The target is the flagellar FliJ protein from a Tissierellia bacterium.

Target sequence: MFKFRLQRILNHKEDIEKQKKEIFGALTIKLTEEEDILQAIEEERFITIKKSNIEKSTGNIVKLKYYDNYLKMLKERIERQTDVIERLKVEVEIAKLDMLDAVKETKAFEKIKEKDYEKYLYEEKKNEEKLIDSIVTFNTSTRDED

Starting binder: DDEDDDDDDDDDVEDFVRRAAPNRRIIRRLIRQIKDLFEEGDFSPESAFQLQRLQRLARRGSSLRSYSKIIRALRILLRVLRREIARQRRSQ

Predicted structure:
Amino acid sequence: MFKFRLQRILNHKEDIEKQKKEIFGALTIKLTEEEDILQAIEEERFITIKKSNIEKSTGNIVKLKYYDNYLKMLKERIERQTDVIERLKVEVEIAKLDMLDAVKETKAFEKIKEKDYEKYLYEEKKNEEKLIDSIVTFNTSTRDED
Amino acid sequence: DDEDDDDDDDDDVEDFVRRAAPNRRIIRRLIRQIKDLFEEGDFSPESAFQLQRLQRLARRGSSLRSYSKIIRALRILLRVLRREIARQRRSQ
């Protein structure tokens, strides 16, 4: 019966791999959420530009100054949100590298297990050959006594 | 099946070191540029933490693919910090 001596370590590596995959997945979801926020700010900016252009035809200087100030604020929010998204992309790449390292380590132990299993099968074949030889020797010795 | 066979990887540590050298030079250059920006401006501790993690990954890197990913991340970080410096300069 085959028993892998490093099975507890392999199980631990599989747990780490699962943990790293979960971290990567959570960061990817967060990136999507932050990208959705940027899209909403971009949409508000386009709506505000449209409203500002309508007010140019009315000549209301107070409203035009209001829209100009608001558009400046929205542009600053877009810049800050873009930086949030790009910093989060750095975190996603780091988490991906950590996950890939964990996958590679799991695969390394799986390969060791495969080699150990092949050695086990080879030793089982040798033990079977020894058993057969012992049976032949015993049968030969028993027949001579009879 | 054959995908689990690492025999091509076992034989050529020197070839990997030679092929990885350009990427390691790029990584060192990008890290230096980011550290220079840290001297020029005030940045959140998050940026320093991100650089530190990328430096650790680069020291432990074992494949050309991982170096390419580290370079991509360093370029993004450098771009973000340059934009922040430019904003700081404009508000002065």

The structures and binding effects described here are computed, not measured, and may be mistaken.

## Asp4 and Glu84

The binder's Asp4 lies in a loop with no lasting target contact, while its Glu84 sits near the target's like-charged Asp83. Is predicted binding lost with Asp4 to Trp and Glu84 to Asn?

Yes, it declines sharply, and the candidate cannot be placed reliably on the target. The contacts don't explain this, since removing a repulsion should help. The starting binder remains the parent sequence.

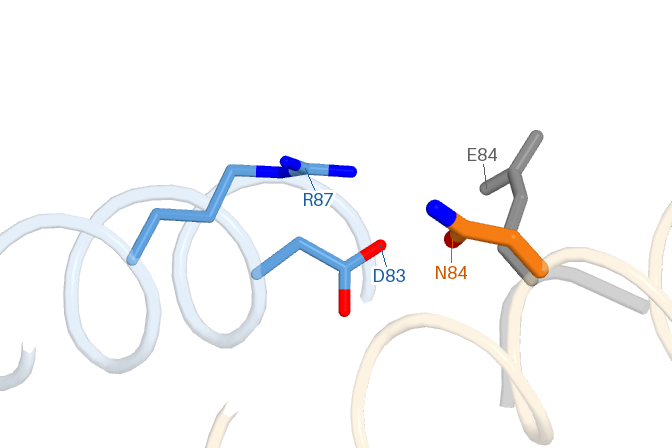
Binder Glu84 to Asn near target Asp83 and Arg87, with the old side chain gray, the new one orange and target residues blue. Each close-up shows one of several predicted models, with close polar atoms joined by dashes; the description keeps to bonds found in a majority of the models.

## Arg53, Lys69, Arg79 and Glu84

In the binder's second helix, Arg53 forms a salt bridge with target Glu91 and rests on Ile94. In its third, Lys69 touches target Leu97 near Lys96, Arg79 pairs with target Glu86, and Glu84 neighbors target Asp83. Is a candidate with Arg53 to Ala, Lys69 to Glu, Arg79 to Gln and Glu84 to Ser expected to bind worse?

No, about equally, and the parent sequence stays. Ala53 still touches Ile94, while Gln79 and Ser84 make no lasting contact. Glu69 pairs with Lys96 but approaches the target's acidic Glu93. Lost salt bridges and relieved repulsions may roughly cancel.

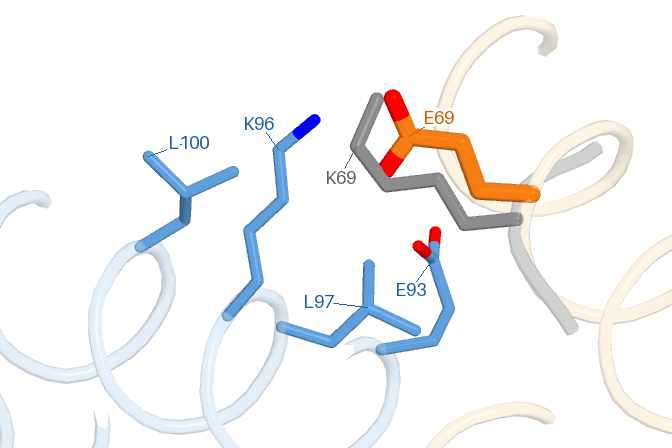
Binder Lys69 to Glu, with target Glu93, Lys96, Leu97 and Leu100.

## Asp5 and Arg53

Binder Asp5 is a loop residue free of the target, whereas Arg53 meets target Glu91 and Ile94. Which direction does predicted binding move with Asp5 to Glu and Arg53 to Val?

Downward, so neither is kept. The binder docks differently, with Val53 against target Leu131 and Ile135 and Glu5 still unengaged. Valine is a poor helix former and may unsettle the original fit.

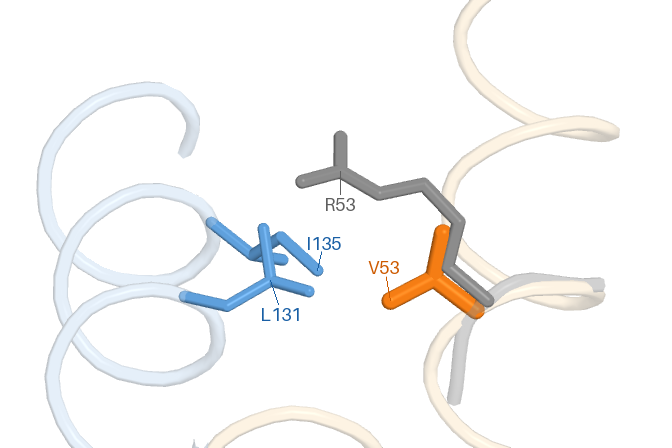
Binder Arg53 to Val by target Leu131 and Ile135, with the old binder laid onto the new pose.

## Gln50 and Arg79

Binder Gln50 hydrogen-bonds to target Glu91 and the backbone of target Arg87, and lies against Val90. Binder Arg79 pairs with target Glu86. How would you describe the modelled impact of Gln50 to Tyr and Arg79 to Tyr?

Strongly negative, most likely, and both are dropped. No dependable complex emerges. A bulky ring probably cannot reproduce glutamine's hydrogen bonds, though Tyr79 may share the blame.

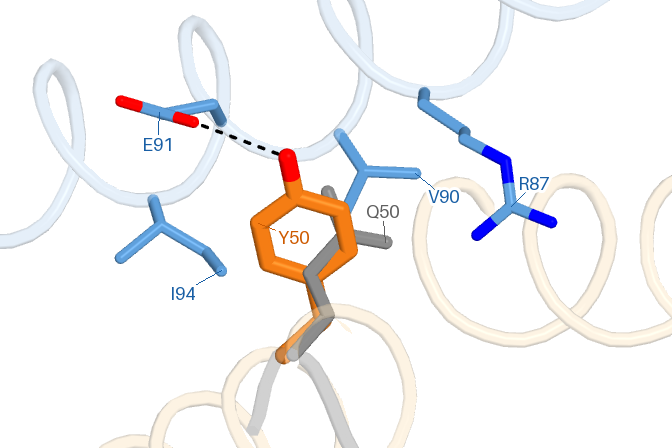
Binder Gln50 to Tyr, with target Arg87, Val90, Glu91 and Ile94.

## Arg53 and Arg72

The binder's Arg53 and Arg72 form salt bridges with target Glu91 and Glu93, respectively. Is predicted binding lost with Arg53 to Met and Arg72 to Tyr?

Yes, it falls steeply, leaving the parent sequence unchanged. The binder's position becomes uncertain. Giving up both positive charges against this acidic stretch may be too costly.

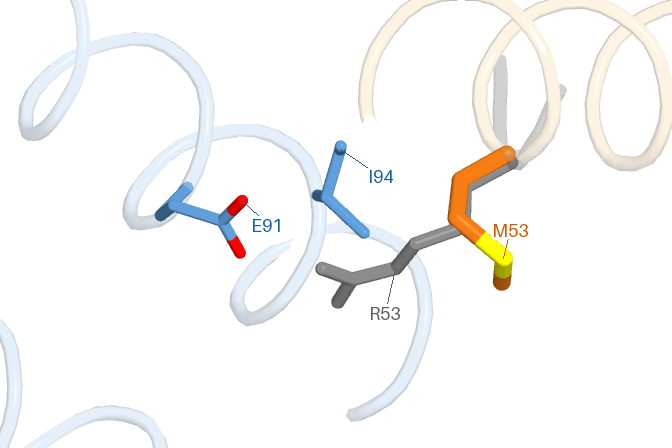
Binder Arg53 to Met by target Glu91 and Ile94, with the candidate laid onto the earlier pose.

## Asp5 and Glu84

Binder Asp5 has no steady partner, and Glu84 sits close to target Asp83. Is the candidate with Asp5 to Glu and Glu84 to Leu expected to bind worse?

Yes, worse, and it is set aside. It has no trustworthy docking, and the contacts offer no clear cause. Removing the negative charge at position 84 is apparently not enough to help.

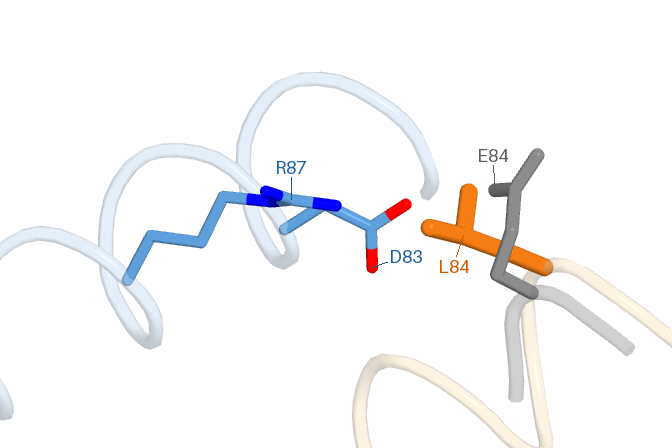
Binder Glu84 to Leu, with target Asp83 and Arg87.

## Ser62 and Arg72

Ser62, in the loop between the binder's second and third helices, hydrogen-bonds to target Lys104. Binder Arg72 pairs with target Glu93. Which direction does predicted binding move with Ser62 to Asp and Arg72 to Tyr?

Upward, and this candidate becomes the parent sequence. Asp62 forms a salt bridge with Lys104, Tyr72 lies against Glu93, and binder Ile76 now also reaches target Lys89. The new charge pair plausibly helps, though neither substitution is tested alone. Tyr72 is evidently acceptable here, so its earlier poor showing may reflect Met53 or that combination.

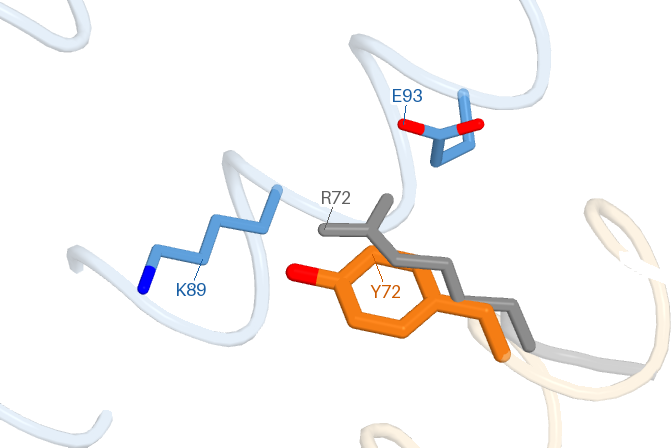
Binder Arg72 to Tyr, with target Lys89 and Glu93.

## Arg53 and Ile76

Binder Arg53 meets target Glu91 and Ile94, while Ile76, in the third helix, nestles among target Glu86, Lys89 and Val90. How would you describe the modelled impact of Arg53 to Ala and Ile76 to Tyr?

Very negative, most likely, so the parent sequence stands. The candidate finds no convincing position. Since Ala53 was tolerated in another combination, suspicion falls on Tyr76, which may be too large for this spot.

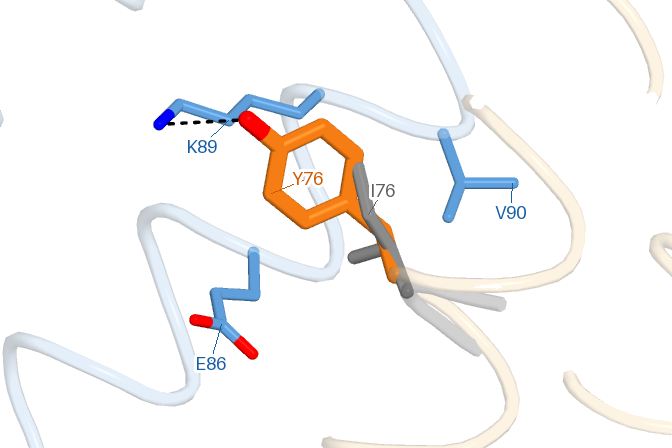
Binder Ile76 to Tyr, with target Glu86, Lys89 and Val90.

## Ser66, Ile70, Ile76 and Arg83

Along the binder's third helix, Ser66 and Ile70 graze target Leu97, Ile76 covers target Val90, and Arg83 bridges target Asp83 and Glu86. Is predicted binding lost with Ser66 to Leu, Ile70 to Asp, Ile76 to Asn and Arg83 to Leu?

Yes, it drops heavily, and none is retained. No reliable arrangement is found. Polar groups replace hydrophobic ones while a charge facing acidic residues disappears, and any of these could be responsible.

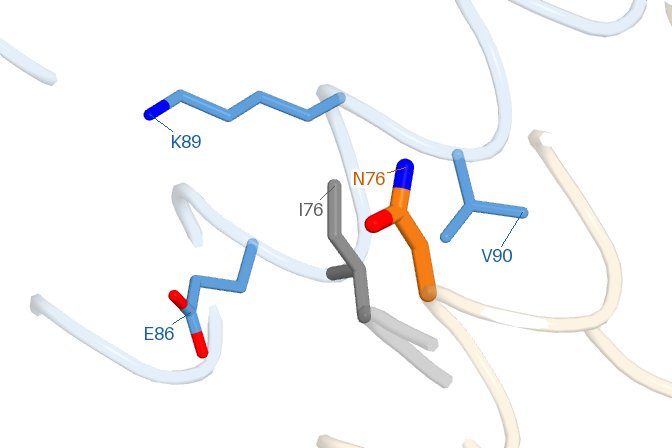
Binder Ile76 to Asn by target Glu86, Lys89 and Val90, with the candidate laid onto the earlier pose.

## Gln50, Arg53, Ile76 and Arg83

Binder Gln50 and Arg53 engage target Glu91, while Ile76 and Arg83 meet target Glu86 and its neighbors. Is a candidate with Gln50 to Tyr, Arg53 to Tyr, Ile76 to Tyr and Arg83 to Phe expected to bind worse?

Yes, far worse, and it is discarded. Its placement is unresolved. So many aromatic rings probably crowd the interface while stripping away charge pairing.

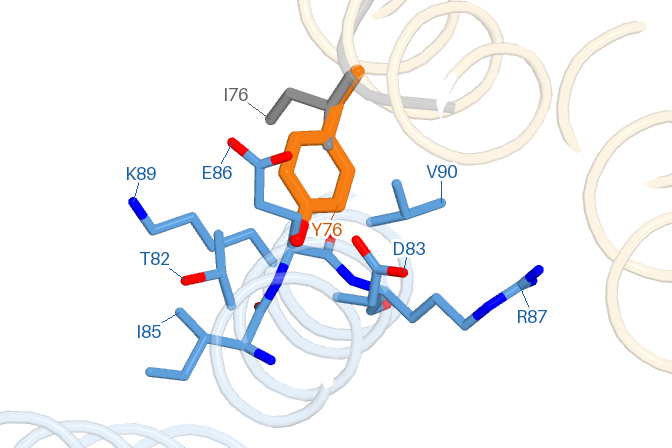
Binder Ile76 to Tyr near target Glu86, Lys89 and Val90, with the candidate laid onto the earlier pose.

## Asp6, Leu57, Ala73 and Leu77

Binder Asp6 is free of the target, Leu57 rests on target Ile94 and Leu97, Ala73 touches target Glu93, and Leu77 brushes target Arg87 and Val90. Which direction does predicted binding move with Asp6 to Lys, Leu57 to Phe, Ala73 to Pro and Leu77 to Lys?

Steeply downward, with no credible complex, and the parent sequence is kept. Proline, which disrupts backbone hydrogen bonding in the middle of a helix, is a likely culprit, though it is not isolated.

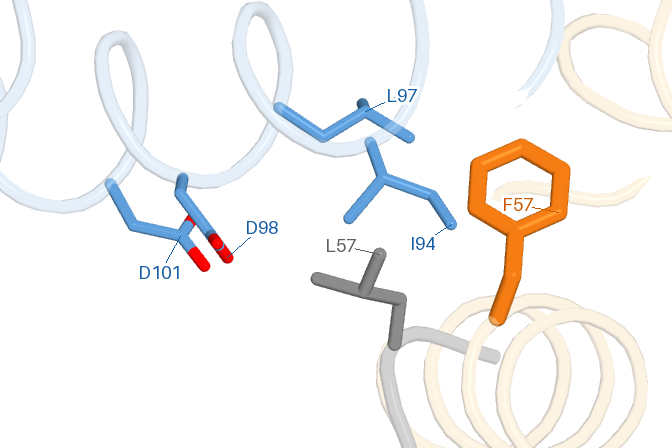
Binder Leu57 to Phe by target Ile94, Leu97, Asp98 and Asp101, with the candidate laid onto the earlier pose.

## Arg53 and Arg83

Binder Arg53 pairs with target Glu91, and binder Arg83 with target Asp83 and Glu86. How would you describe the modelled impact of Arg53 to Lys and Arg83 to Ile?

Markedly negative, most likely, so neither carries forward. Lys53 still touches target Ile94 but no longer pairs with Glu91, and Ile83 holds nothing steadily. Leaving the acidic patch opposite position 83 without that positive charge probably contributes.

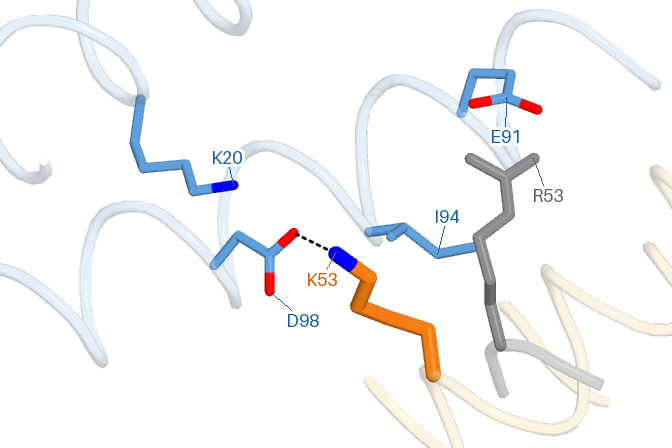
Binder Arg53 to Lys, with target Lys20, Glu91, Ile94 and Asp98.

## Glu3 and Ile70

Binder Glu3 sits in a loop without target contacts, and Ile70 only skims target Leu97. Is predicted binding lost with Glu3 to Asp and Ile70 to Ala?

Yes, it declines greatly, and both are rejected. Neither new residue holds a target contact. Losing so light a touch hardly explains the result, but Ile70 may also support the binder's own fold.

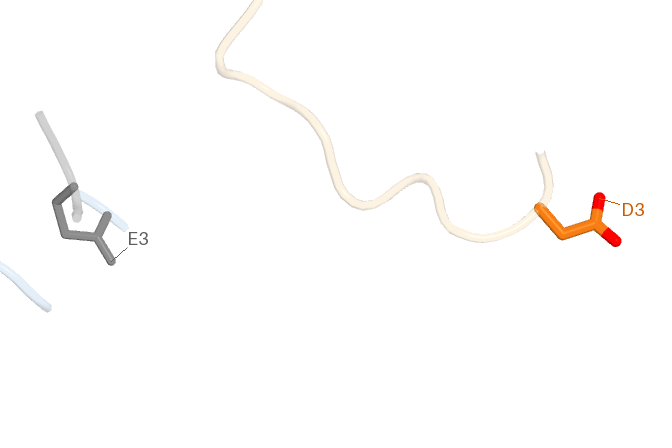
Binder Glu3 to Asp, with the old binder laid onto the new pose and no target residue near enough to draw.

## Arg53, Leu54, Lys69 and Leu77

Binder Arg53 pairs with target Glu91, Leu54 rests on target Ile94, Lys69 lies along target Lys96 and Leu97, and Leu77 brushes target Arg87. Is a candidate with Arg53 to Asp, Leu54 to Val, Lys69 to Leu and Leu77 to Arg expected to bind worse?

Yes, much worse, and the parent sequence holds. The binder shifts, Val54 loses contact, Leu69 meets target Glu93, and binder Gln50 loses its hydrogen bond to Glu91. Asp53 now faces Glu91 and Arg77 faces Arg87, so repulsion between like charges is a plausible cause.

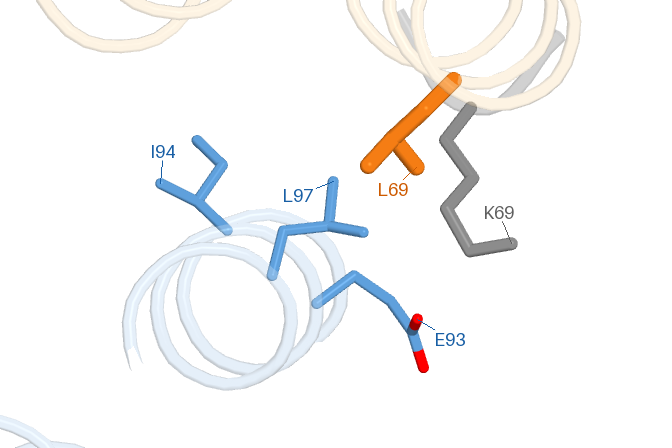
Binder Lys69 to Leu by target Glu93, Ile94 and Leu97, with the old binder laid onto the new pose.

## Leu57 and Val80

Leu57, in the binder's second helix, leans on target Ile94 and Leu97. Val80, in the third, touches target Glu86 and Arg87. Which direction does predicted binding move with Leu57 to His and Val80 to Ile?

Upward, giving a new parent sequence. His57 stays against Leu97 and hydrogen-bonds to target Asp98 and Asp101, while Ile80 keeps valine's partners. Histidine seems suited to this border between hydrophobic and acidic surface, although Ile80 may contribute too.

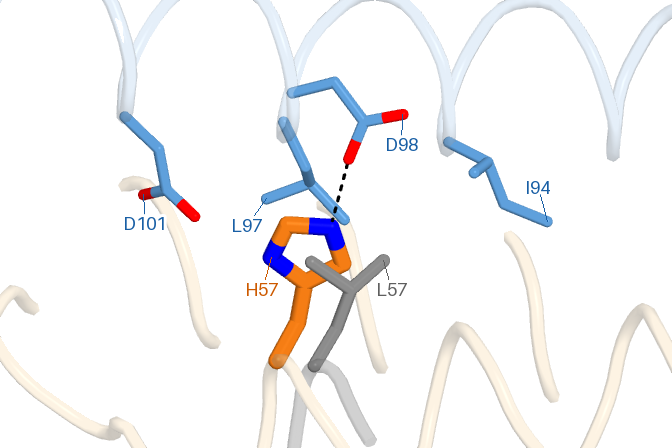
Binder Leu57 to His, with target Ile94, Leu97, Asp98 and Asp101.

## Arg65 and Ser66

Early in the binder's third helix, Arg65 and Ser66 lightly touch target Leu100 and Leu97, respectively. How would you describe the modelled impact of Arg65 to Gln and Ser66 to Lys?

Negligible, most likely, so the parent sequence is unchanged. Lys66 lies against Leu97 and forms a salt bridge with target Asp101, while Gln65 loses contact. A gain and a loss may offset each other, or both may matter little.

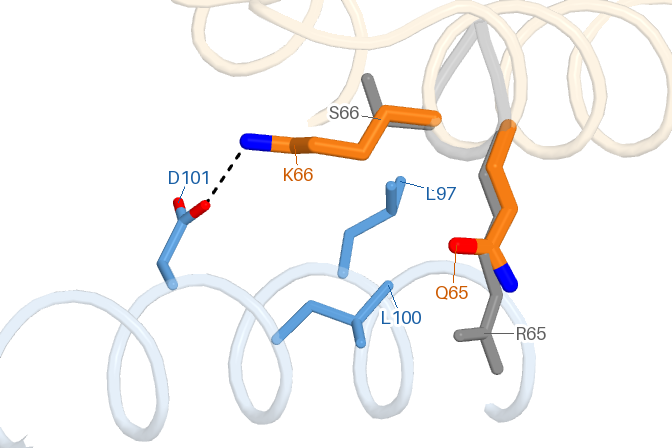
Binder Ser66 to Lys and Arg65 to Gln, with target Leu97, Leu100 and Asp101.

## Arg24, Ser66, Lys69 and Arg83

Arg24, in the binder's first helix, has no target partner. Ser66 grazes target Leu97, Lys69 lies along target Lys96, Leu97 and Leu100, and Arg83 pairs with target Asp83 and Glu86. Is predicted binding lost with Arg24 to Lys, Ser66 to Lys, Lys69 to Ile and Arg83 to Lys?

No, it's gained, and this becomes the parent sequence. Lys24 stays unengaged, Lys66 pairs with target Asp101, and Lys83 preserves the arginine's salt bridges. Ile69 fits against target Glu93, Lys96 and Leu97, offering hydrophobic contact without a positive charge beside Lys96. That may help, but no substitution can claim the gain alone.

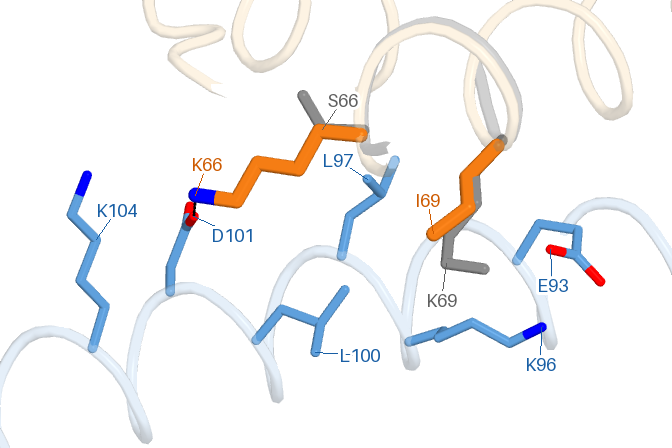
Binder Lys69 to Ile and Ser66 to Lys, with target Glu93, Lys96, Leu97, Leu100, Asp101 and Lys104.

## Ser47, Gln50, Leu54 and Arg87

Binder Ser47 hydrogen-bonds to target Arg87, Gln50 to target Arg87 and Glu91, and Leu54 rests on target Ile94. The binder's own Arg87 pairs with target Glu79 and Asp83. Is a candidate with Ser47 to Arg, Gln50 to Ile, Leu54 to Val and Arg87 to Tyr expected to bind worse?

Yes, worse, and it is not kept. Arg47 confronts the target's Arg87, Ile50 and Val54 touch only Ile94, and Tyr87 has no steady partner. The added repulsion and lost polar contacts probably account for the decline.

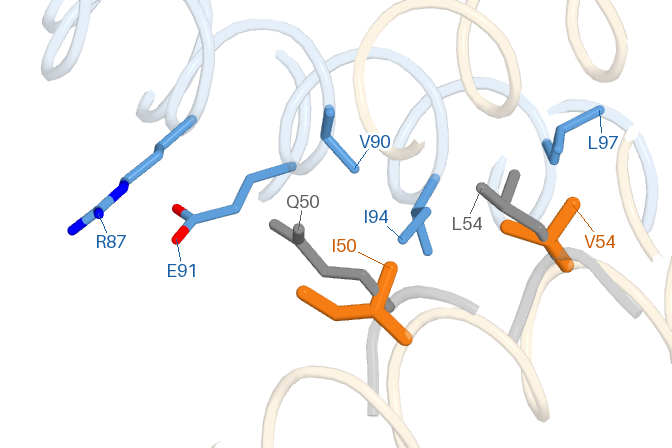
Binder Gln50 to Ile and Leu54 to Val, with target Arg87, Val90, Glu91, Ile94 and Leu97.

## Ser47, Arg53, Arg79 and Arg87

Binder Ser47 hydrogen-bonds to target Arg87, while binder Arg53, Arg79 and Arg87 pair with the target's Glu91, Glu86, and Glu79 and Asp83, respectively. Which direction does predicted binding move with Ser47 to Glu, Arg53 to Phe, Arg79 to Tyr and Arg87 to Leu?

Far downward, so the parent sequence remains. Glu47 gains a salt bridge with target Arg87 and Phe53 touches target Ile94, but Tyr79 and Leu87 lose contact. Binder Gln50, Leu54 and His57 also give up contacts. The new charge pair apparently cannot make up for the arginines removed.

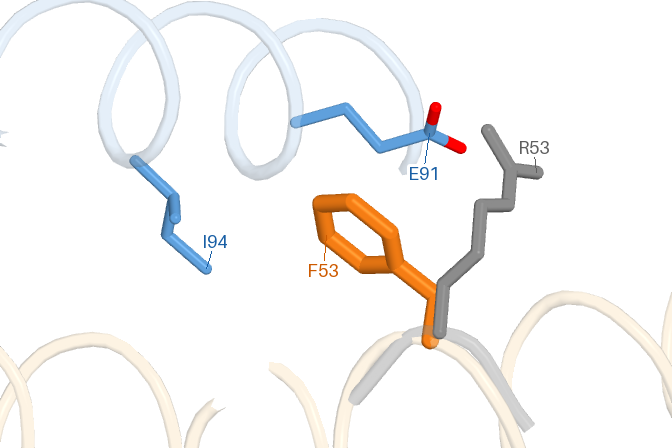
Binder Arg53 to Phe by target Glu91 and Ile94, with the old binder laid onto the new pose.

## What this target wants

The best design carries Arg24 to Lys, Leu57 to His, Ser62 to Asp, Ser66 to Lys, Lys69 to Ile, Arg72 to Tyr, Val80 to Ile and Arg83 to Lys. It is predicted to bind far better than the starting binder, with a confidently modelled interface.

Final binder: DDEDDDDDDDDDVEDFVRRAAPNKRIIRRLIRQIKDLFEEGDFSPESAFQLQRLQRHARRGDSLRKYSIIIYALRILLRILRKEIARQRRSQ

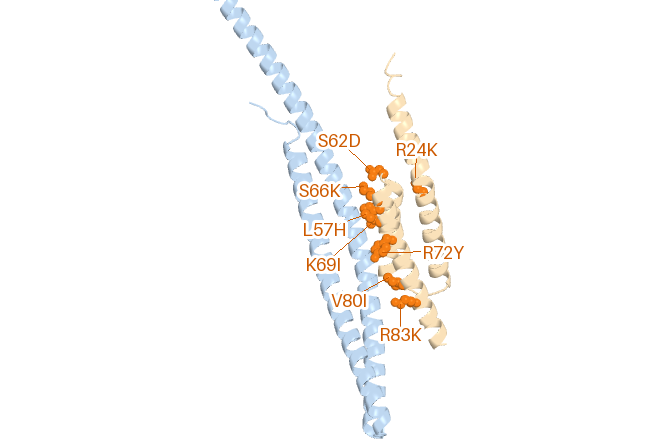
The final complex, with the target pale blue, the binder pale orange and side chains that differ from the start as orange spheres.

The predictions favor laying the binder's second and third helices along the target helix from Glu79 to Lys104. Its hydrophobic strip of Val90, Ile94 and Leu97 is met by aliphatic side chains at binder positions 54, 69, 70 and 76. Binder Tyr72 and Ile80 lie against the flanking residues.

Around that strip, the predictions favor complementary charges: positive binder residues at 83 and 87 for target Glu79, Asp83 and Glu86, Lys66 for target Asp101, and Asp62 for target Lys104. Binder Ser47 and Gln50 supply hydrogen bonds around target Arg87 and Glu91, and His57 does so at Asp98 and Asp101. Binder Arg53 and Arg79 are worth keeping, although one candidate does without both at no clear predicted cost.

The predictions disfavor tyrosine at binder positions 50 and 76, hydrophobic residues at 83 and 87, a smaller residue at 70, proline within the third helix, and like charges facing target Arg87 or Glu91. Because every candidate combines substitutions, these preferences for individual positions remain inferences.